# Side-chain changes in a minibinder against a bacterial heavy-metal-associated domain

The target was a bacterial heavy-metal-associated domain-containing protein.

Target sequence: MKKTIIIEGMSCNNCVGHVKEALEELSNVISVEVNLQEKCATVETSESNEILKEAIEDAGYDVVEIK

Starting binder sequence: GLERALERLGIPAIEVEGVDPERVRSVFERLARRRGGELVEVRAERDRVLFRFLFNLDEEEREHERRRYRRIAERLARMRSEEEFERLARRLQ

Folding the sequences together gives this model.
């Protein structure tokens, strides 16, 4: 399943790295692509939206929407 | 002022409210060390806690990290359970 996560607070390449690392550490995440320009991450995963949100917010960013 | 001068030297401070100083301290120490920096001062006054850092980052990166630390502190202030804190702490190792 592919999901697109809209993220606020991700404003630099360092921020991209923090988000990517947070998502890649989850057990059921197959792939992660982070787009700084679009302020989003695209993930292939079976993880619930609640787990995805927690991982990103624990890393210091805000999840606006997961679609 | 002194705070502005310290910020220019890479020693900025973050003030937070409504937090357990020990929880935030443990998280902030870990975050700073991962970036080659250091938490150099913690000062608690009534309902506020000041955390001062030495960041080994350029000015733009320091500002981004300060904003991230503030968001994390706000999240810690809203946490209701030890389980939430332990999950966050494990993620930031």
């Amino acid at each position: 399943m592919k999901k697109t996560i809209i993220i606020e607070g991700m404003s630099c390449n360092n921020c991209v790295g923090h988000v990517k690392e947070a998502l890649e550490e989850l057990s059921n995440v197959i792939s992660v692509e982070v787009n700084l320009q679009e302020k989003c991450a695209t993930v292939e995963t079976s993880e619930s939206n609640e787990i995805l949100k927690e991982a990103i917010e624990d890393a210091g960013y805000d999840v606006v929407e997961i679609k | 002022g002194l705070e502005r001068a310290l910020e220019r030297l890479g020693i900025p401070a973050i003030e937070v409210e409504g937090v357990d100083p020990e929880r935030v301290r443990s998280v902030f120490e870990r975050l700073a060390r991962r970036r080659g920096g250091e938490l150099v001062e913690v000062r608690a006054e009534r309902d506020r806690v000041l955390f001062r850092f030495l960041f080994n980052l350029d000015e733009e990166e320091r500002e981004h990290e300060r904003r991230r630390y503030r968001r994390i502190a706000e999240r810690l202030a809203r946490m209701r359970s030890e389980e939430e804190f332990e999950r966050l702490a494990r993620r930031l190792q």

All structures and effects on binding described here were computational predictions, and none was measured.

## Trial 1

The first change put leucine in place of Arg75, a residue in binder helix 3 that formed salt bridges with target Glu57 and Asp58. In the presence of leucine, predicted binding appeared greatly diminished, and the starting design remained the baseline. The variant could not be placed reliably on the target, probably because a hydrocarbon side chain offered these acidic residues no opposing charge.

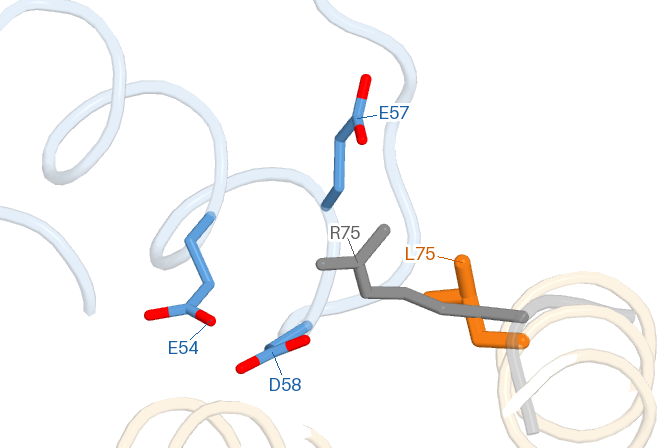
Leucine (orange) in place of Arg75 (gray), with the variant superimposed on the earlier pose and target Glu54, Glu57 and Asp58 in blue. Each close-up shows one of several predicted models, with close polar atoms joined by dashes; the text follows the consensus of the predictions, so the two can differ.

## Trial 2

Glutamate was tried in place of the binder's Asp58, a loop residue with no stable target contact. When it was introduced, the modelled complex was tighter, and this design became the baseline. The glutamate also made no lasting contact, but binder Arg35 gained a salt bridge with target Glu21, suggesting an indirect benefit from the altered loop.

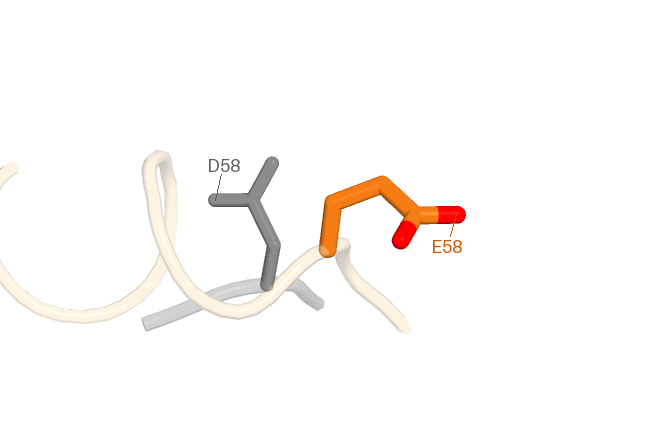
Glutamate in place of binder Asp58, with no target residue near enough to show.

## Trial 3

Leucine was placed in binder helix 2 in place of Val24, which had no persistent contact with the target. After this change, the predicted affinity was much lower, and valine was retained. Leucine did not engage the target either, so the contacts left the loss unexplained.

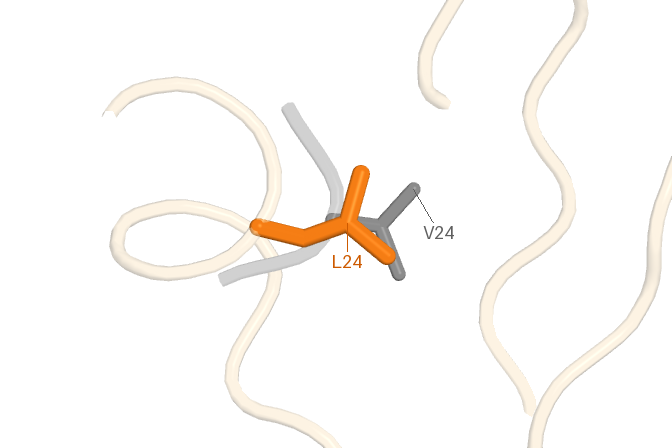
Leucine in place of Val24, with no target residue nearby.

## Trial 4

This trial combined isoleucine in place of Ser26, in binder helix 2, with methionine in place of Leu88, in helix 4. Ser26 had no regular partner on the target, whereas Leu88 rested against target Asp58. In the presence of the pair, predicted binding appeared enhanced, and both were carried forward.

Ile26 stayed out of the interface, and Met88 kept the contact with Asp58. Binder Arg34 gained a salt bridge with target Glu25, and binder Glu65 settled against target His18. Binder Arg71 exchanged its salt bridge with target Asp62 for a hydrogen bond to the backbone of target Gly9, while binder His64 ceased packing against target Ser11. The benefit may have come from this readjustment, but could not be assigned to either change alone.

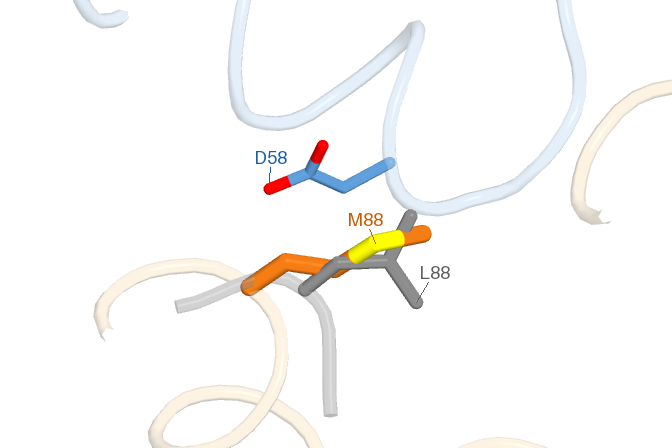
Methionine in place of Leu88, beside target Asp58.

## Trial 5

Arginine was tried in place of Leu54, which lay in binder strand 3 without a stable target contact. When it was introduced, the modelled complex was essentially no different in strength, and the baseline was kept. Arg54 found no partner on the target. Binder Arg35 gained a hydrogen bond to target Asn14 while binder Glu65 lost its packing against target His18, effects that may have offset each other.

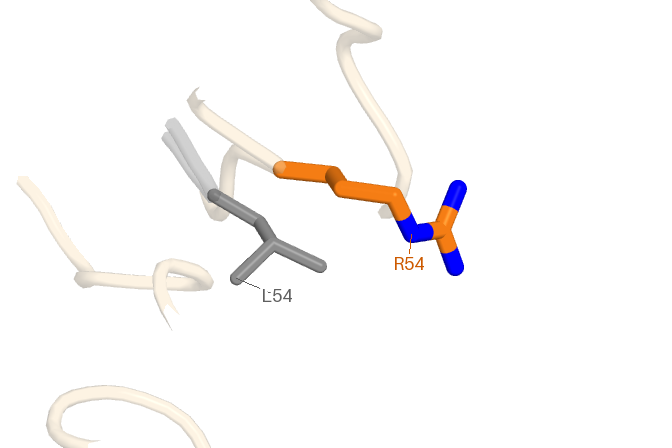
Arginine in place of Leu54, with no target residue within range.

## Trial 6

The next change put lysine in place of Glu84, a residue of binder helix 4 that did not consistently touch the target. Afterwards, the computed affinity was lower, and the change was dropped. Lys84 only grazed target Glu54. Binder Glu65 lost its hydrogen bond to target Asn14, and binder Arg71 lost contacts with target Gly9 and Tyr61. Extra positive charge near an acidic surface apparently did not compensate for these losses in helix 3.

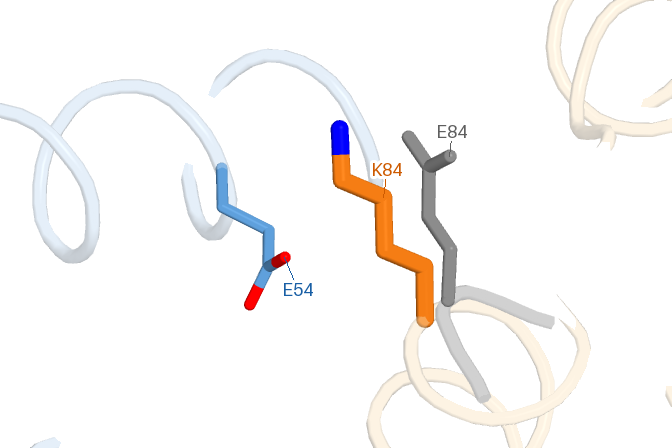
Lysine in place of Glu84, near target Glu54.

## Trial 7

Alanine was tried in place of Gly37, a binder loop residue with no sustained target contact. In its presence, predicted binding appeared enhanced, and Ala37 joined the baseline. The alanine remained outside the interface, but binder Glu61 came to lie against target Asn14. Because alanine allows fewer backbone conformations than glycine, it may have helped by steadying the loop after helix 2.

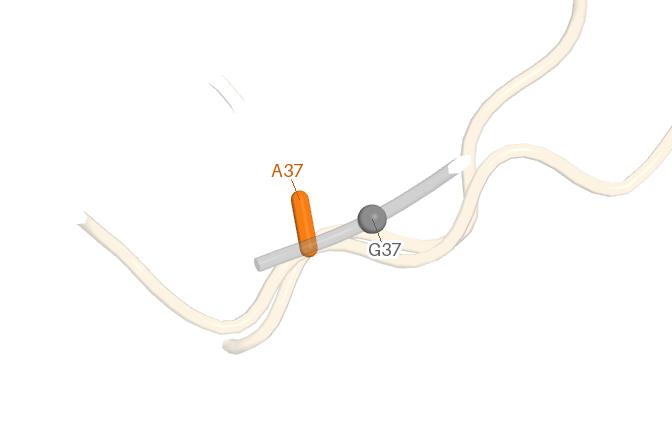
Alanine in place of Gly37, with no target residue close enough to appear.

## Trial 8

Binder helix 4 received asparagine in place of Met88 and tryptophan in place of Arg91. Met88 had touched target Asp58, while Arg91 had formed salt bridges with target Glu54 and Asp58 and lain against target Ala55. When these changes were introduced, the complex was predicted to be far weaker, and neither was kept. No dependable binding arrangement emerged. Removing a positive charge from the acidic patch was a plausible cause, although losing methionine's nonpolar surface could also have contributed.

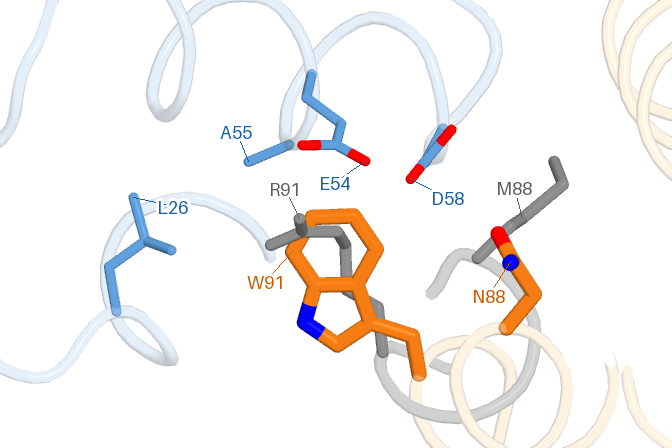
Tryptophan in place of Arg91 and asparagine in place of Met88, with target Leu26, Glu54, Ala55 and Asp58.

## Trial 9

Lysine was tried in place of Arg71, which reached from binder helix 3 to hydrogen-bond with the backbone of target Gly9 and Gly60. After this change, the predicted affinity was lower, so arginine stayed. Lys71 still touched Gly60 and formed a salt bridge with target Asp62, and binder Arg68 also met Gly60, but the backbone hydrogen bonds from position 71 were gone. Charge alone therefore seemed insufficient: arginine's broad guanidinium group can span separate backbone carbonyls more readily than lysine's amine.

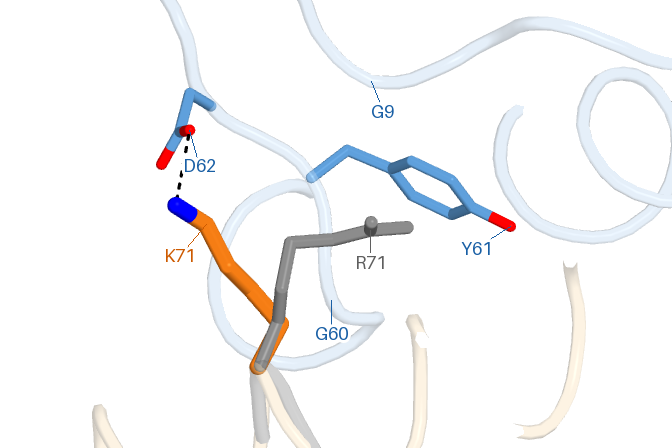
Lysine in place of Arg71, with target Gly9, Gly60, Tyr61 and Asp62.

## Trial 10

This trial put aspartate in place of Glu65, a residue of binder helix 3 that hydrogen-bonded to target Asn14 and His18. In the presence of aspartate, modelled binding appeared sharply diminished, and the baseline stood. Asp65 made only glancing contact with His18. Despite some new packing elsewhere, the losses extended to the salt bridge between binder Arg35 and target Glu21. With charge conserved, the likely problem was reach, since aspartate is shorter by a methylene group.

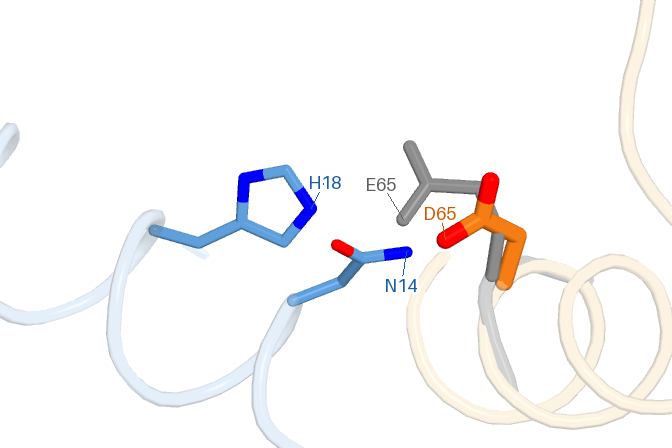
Aspartate in place of Glu65, with target Asn14 and His18.

## Trial 11

Glutamine in place of Arg34 was paired with tyrosine in place of Arg68. From binder helix 2, Arg34 had formed salt bridges with target Glu21 and Glu25. From helix 3, Arg68 had lain against target His18, Ala59 and Tyr61, hydrogen-bonding to His18 and the Ala59 backbone. When the pair was introduced, the predicted complex was much weaker, and both were discarded. The binder had no well-defined position on the target. Lost charge pairing or a poorly fitting aromatic ring could each have been responsible.

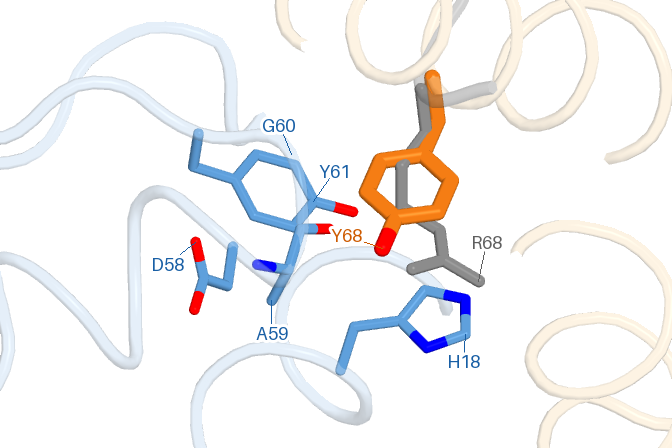
Tyrosine in place of Arg68, with the variant superimposed on the earlier pose beside target His18, Asp58, Ala59, Gly60 and Tyr61.

## Trial 12

The binder next received phenylalanine in place of Arg34, the partner of target Glu21 and Glu25, and arginine in place of Glu65, the partner of target Asn14 and His18. After these changes, the computed affinity was far lower, and neither was adopted. The binder took up a different pose, with Phe34 against target Glu24 and Glu25 and Arg65 in a salt bridge with target Glu21. These contacts apparently could not replace the original polar network, although the effects of the individual changes were not separable.

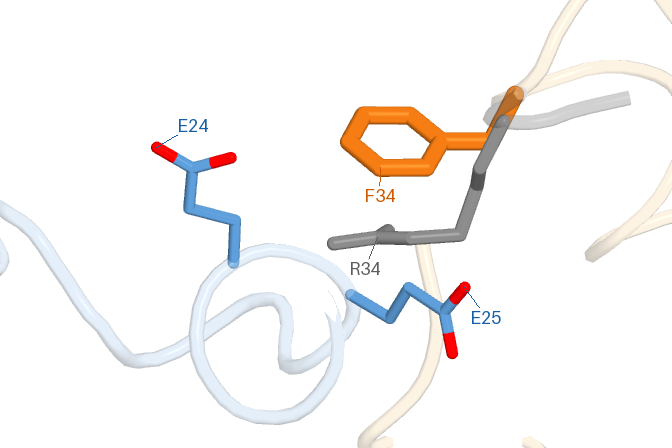
Phenylalanine in place of Arg34, near target Glu24 and Glu25, with the earlier binder superimposed on the new pose.

## Trial 13

Valine was tried in place of Met88, which leaned from binder helix 4 onto target Asp58. In its presence, predicted binding appeared greatly diminished, and methionine was retained. Val88 still touched Asp58, and binder Arg87 and Arg91 gained contacts nearby, but packing was lost between binder Glu61 and target Asn14 and between binder Arg68 and target Ala59. Valine is shorter than leucine or methionine, and its β-branched shape suits helices less well, so it may have altered how the binder was seated.

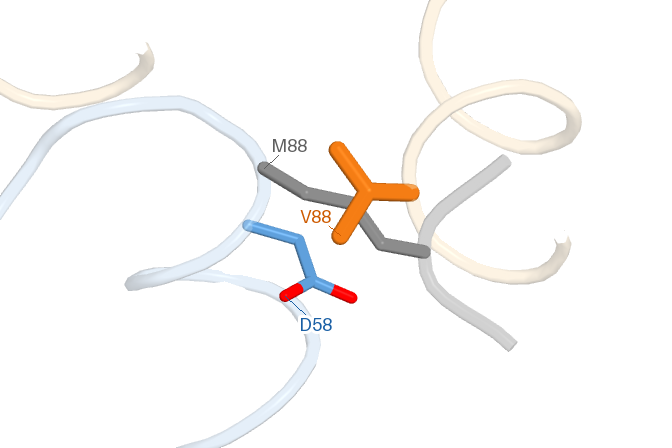
Valine in place of Met88, beside target Asp58.

## Trial 14

This change put phenylalanine in place of Leu57, a binder loop residue resting on target Asn14. When it was introduced, the modelled complex was far weaker, and leucine stayed. Phe57 scarcely met Asn14, and binder Glu61 and Arg68 lost their packing against target Asn14 and Ala59, respectively. The larger, rigid ring probably could not occupy the space that leucine had filled.

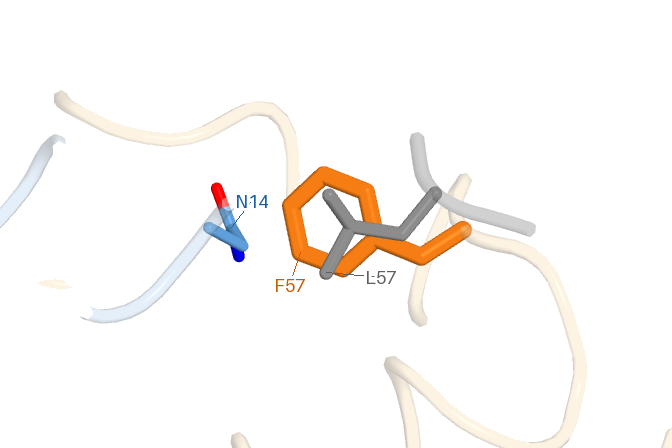
Phenylalanine in place of Leu57, near target Asn14.

## Trial 15

Binder helix 3 received asparagine in place of Glu65 and glutamine in place of Arg71. Glu65 had hydrogen-bonded to target Asn14 and His18, and Arg71 to the backbone of target Gly9 and Gly60. After these changes, the predicted affinity was much lower, and the baseline was unchanged. The variant's placement on the target was too uncertain to assign contacts. Amides can form hydrogen bonds, but each was neutral and shorter than the residue it replaced, and either may have caused the loss.

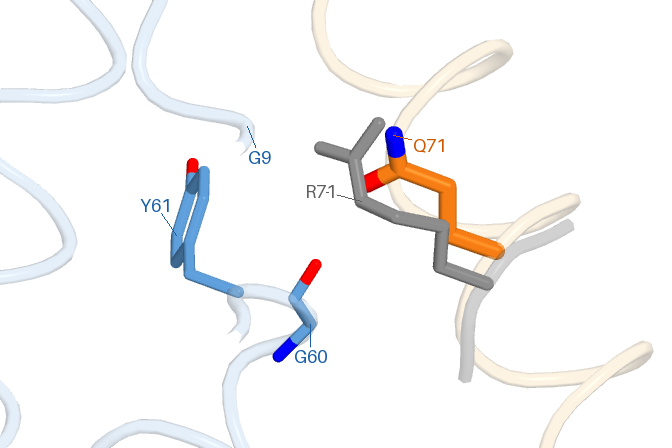
Glutamine in place of Arg71, with target Gly9, Gly60 and Tyr61.

## Trial 16

Glutamine alone was then tried in place of binder Glu65, opposite target Asn14 and His18. In its presence, computed binding appeared strongly diminished, and it was not kept. The binder shifted, leaving Gln65 in marginal contact with target Glu21. Binder Arg34 and Arg35 found other contacts, but the former lost its salt bridges and the latter its hydrogen bond to target His18. Since glutamine preserved length and aspartate had preserved charge, the position seemed to require both properties together.

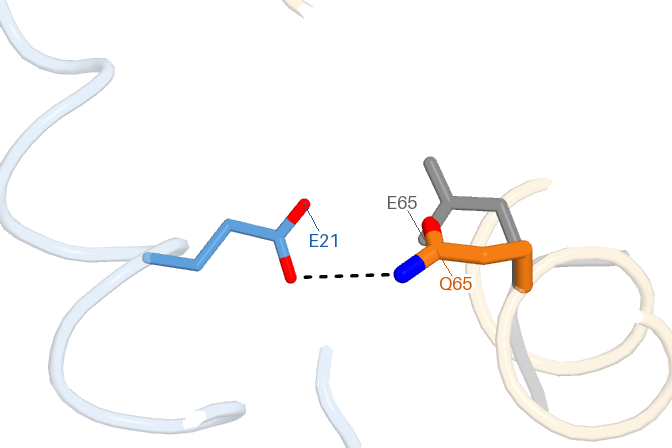
Glutamine in place of Glu65, near target Glu21, with the earlier binder superimposed on the new pose.

## Trial 17

This trial put phenylalanine in place of binder Arg68, which had nestled among target His18, Ala59 and Tyr61. When it was introduced, the complex was predicted to be much weaker, and arginine remained. The binder docked differently, with Phe68 against target Glu57 and Gly60. Taken with the earlier tyrosine variant, this suggested that a bulky ring fitted poorly where a flexible, hydrogen-bonding side chain had lain.

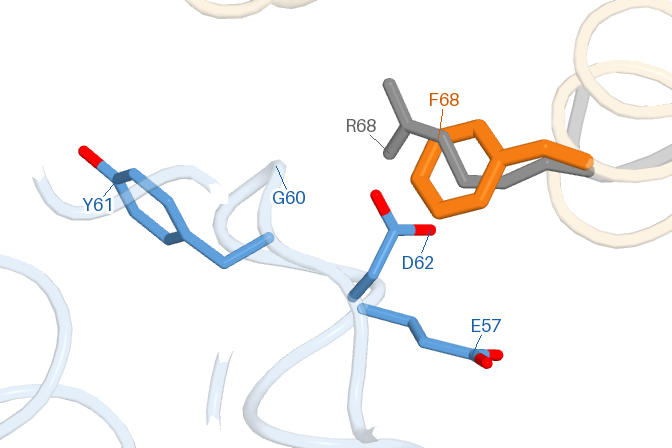
Phenylalanine in place of Arg68, with target Glu57, Gly60, Tyr61 and Asp62 and the earlier binder superimposed on the new pose.

## Trial 18

Proline in place of Arg34, in binder helix 2, was combined with threonine in place of Glu61, in helix 3. Arg34 had paired with target Glu21 and Glu25, and Glu61 had touched target Asn14. After these changes, the expected affinity was far lower, and both were set aside. Thr61 preserved the Asn14 contact and binder Arg68 gained one with target Gly60, but Pro34 had no lasting partner. The missing salt bridges and proline's tendency to disrupt helices offered likely explanations, though a contribution from threonine could not be excluded.

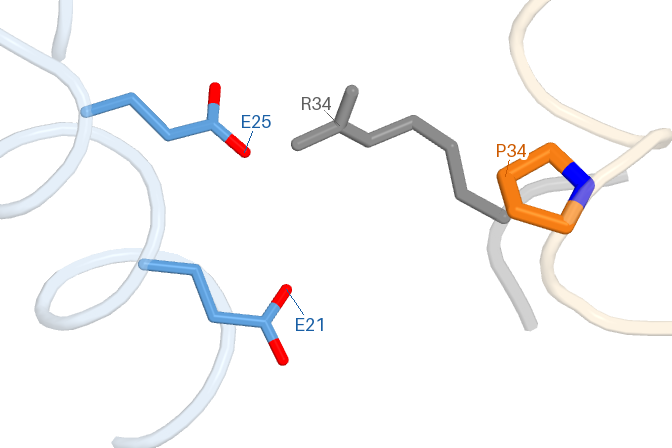
Proline in place of Arg34, with target Glu21 and Glu25.

## Trial 19

Binder helix 3 received glutamine in place of His64 and threonine in place of Arg68. His64 had hydrogen-bonded to target Ser11 and touched Cys12, while Arg68 had engaged target His18, Ala59 and Tyr61. In the presence of the pair, predicted binding appeared largely unaffected, and the baseline was retained.

Gln64 kept the histidine's partners, adding a hydrogen bond to the backbone of target Gly9 and contact with target Cys15. Thr68 lay against target Gly60 and Tyr61. Among other rearrangements, binder Arg71 gained a salt bridge with target Asp62, while binder Arg35 lost its bridge with target Glu21. A small polar residue may have fitted where aromatic rings did not, with the new contacts compensating for the missing arginine, but neither change was tested alone.

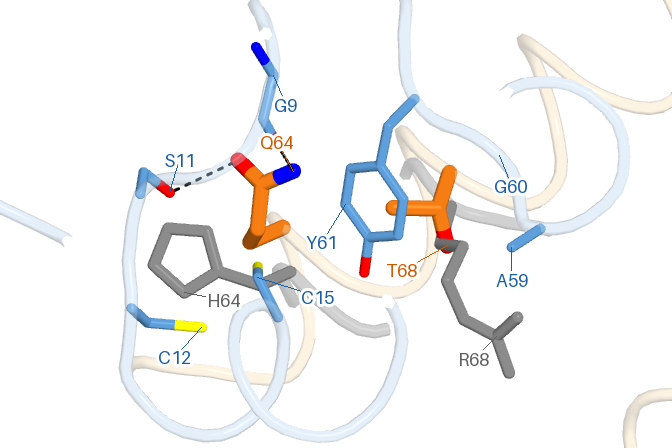
Threonine in place of Arg68 and glutamine in place of His64, with target Gly9, Ser11, Cys12, Cys15, Ala59, Gly60 and Tyr61.

## The resulting design and the target's preferences

The best design was the baseline established in trial 7, which was predicted to bind far better than the starting design. It carried isoleucine in place of Ser26, alanine in place of Gly37, glutamate in place of Asp58 and methionine in place of Leu88. Of these, only Met88 consistently touched the target, so the gains probably came largely from better positioning of existing interface residues.

Final binder sequence: GLERALERLGIPAIEVEGVDPERVRIVFERLARRRGAELVEVRAERDRVLFRFLFNLEEEEREHERRRYRRIAERLARMRSEEEFERMARRLQ

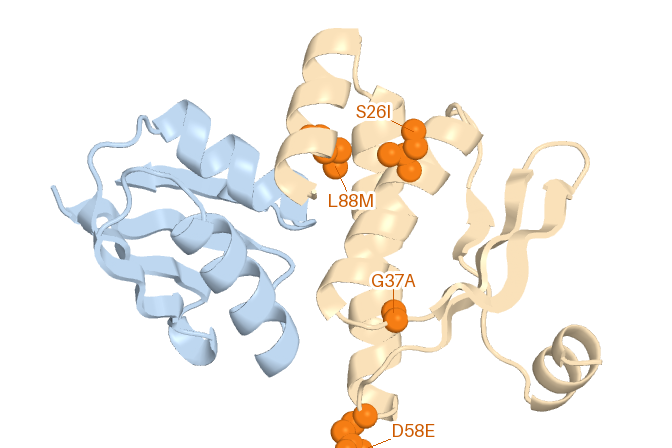
The final complex, with the target in pale blue, the binder in pale orange and the side chains that differ from the start as orange spheres.

The predictions favored a binder that met the target's acidic patches with arginines. Binder Arg34 and Arg35 faced the patch formed by target Glu21 and Glu25, while binder Arg75, Arg87 and Arg91 faced that formed by target Glu54, Glu57 and Asp58. The evidence was most direct for Arg75, the only one of these changed on its own.

Between the patches, the predictions favored polar side chains of suitable reach on binder helix 3: glutamate at 65 for target Asn14 and His18, arginine at 71 for the backbone of target Gly9 and Gly60, and a hydrogen-bonding residue at 64 for target Ser11. Arginine suited position 68, although threonine was tolerated alongside Gln64. Nonpolar packing came from binder Leu57 against target Asn14, Ile72 against target Ala59 and Gly60, and Met88 against target Asp58.

On this computed evidence, the changes to avoid were replacing the arginines at the acidic patches with neutral residues, shortening or neutralizing Glu65, and introducing aromatic rings at binder positions 57 or 68, lysine at 71 or 84, valine at 88 or, even away from the interface, leucine at 24.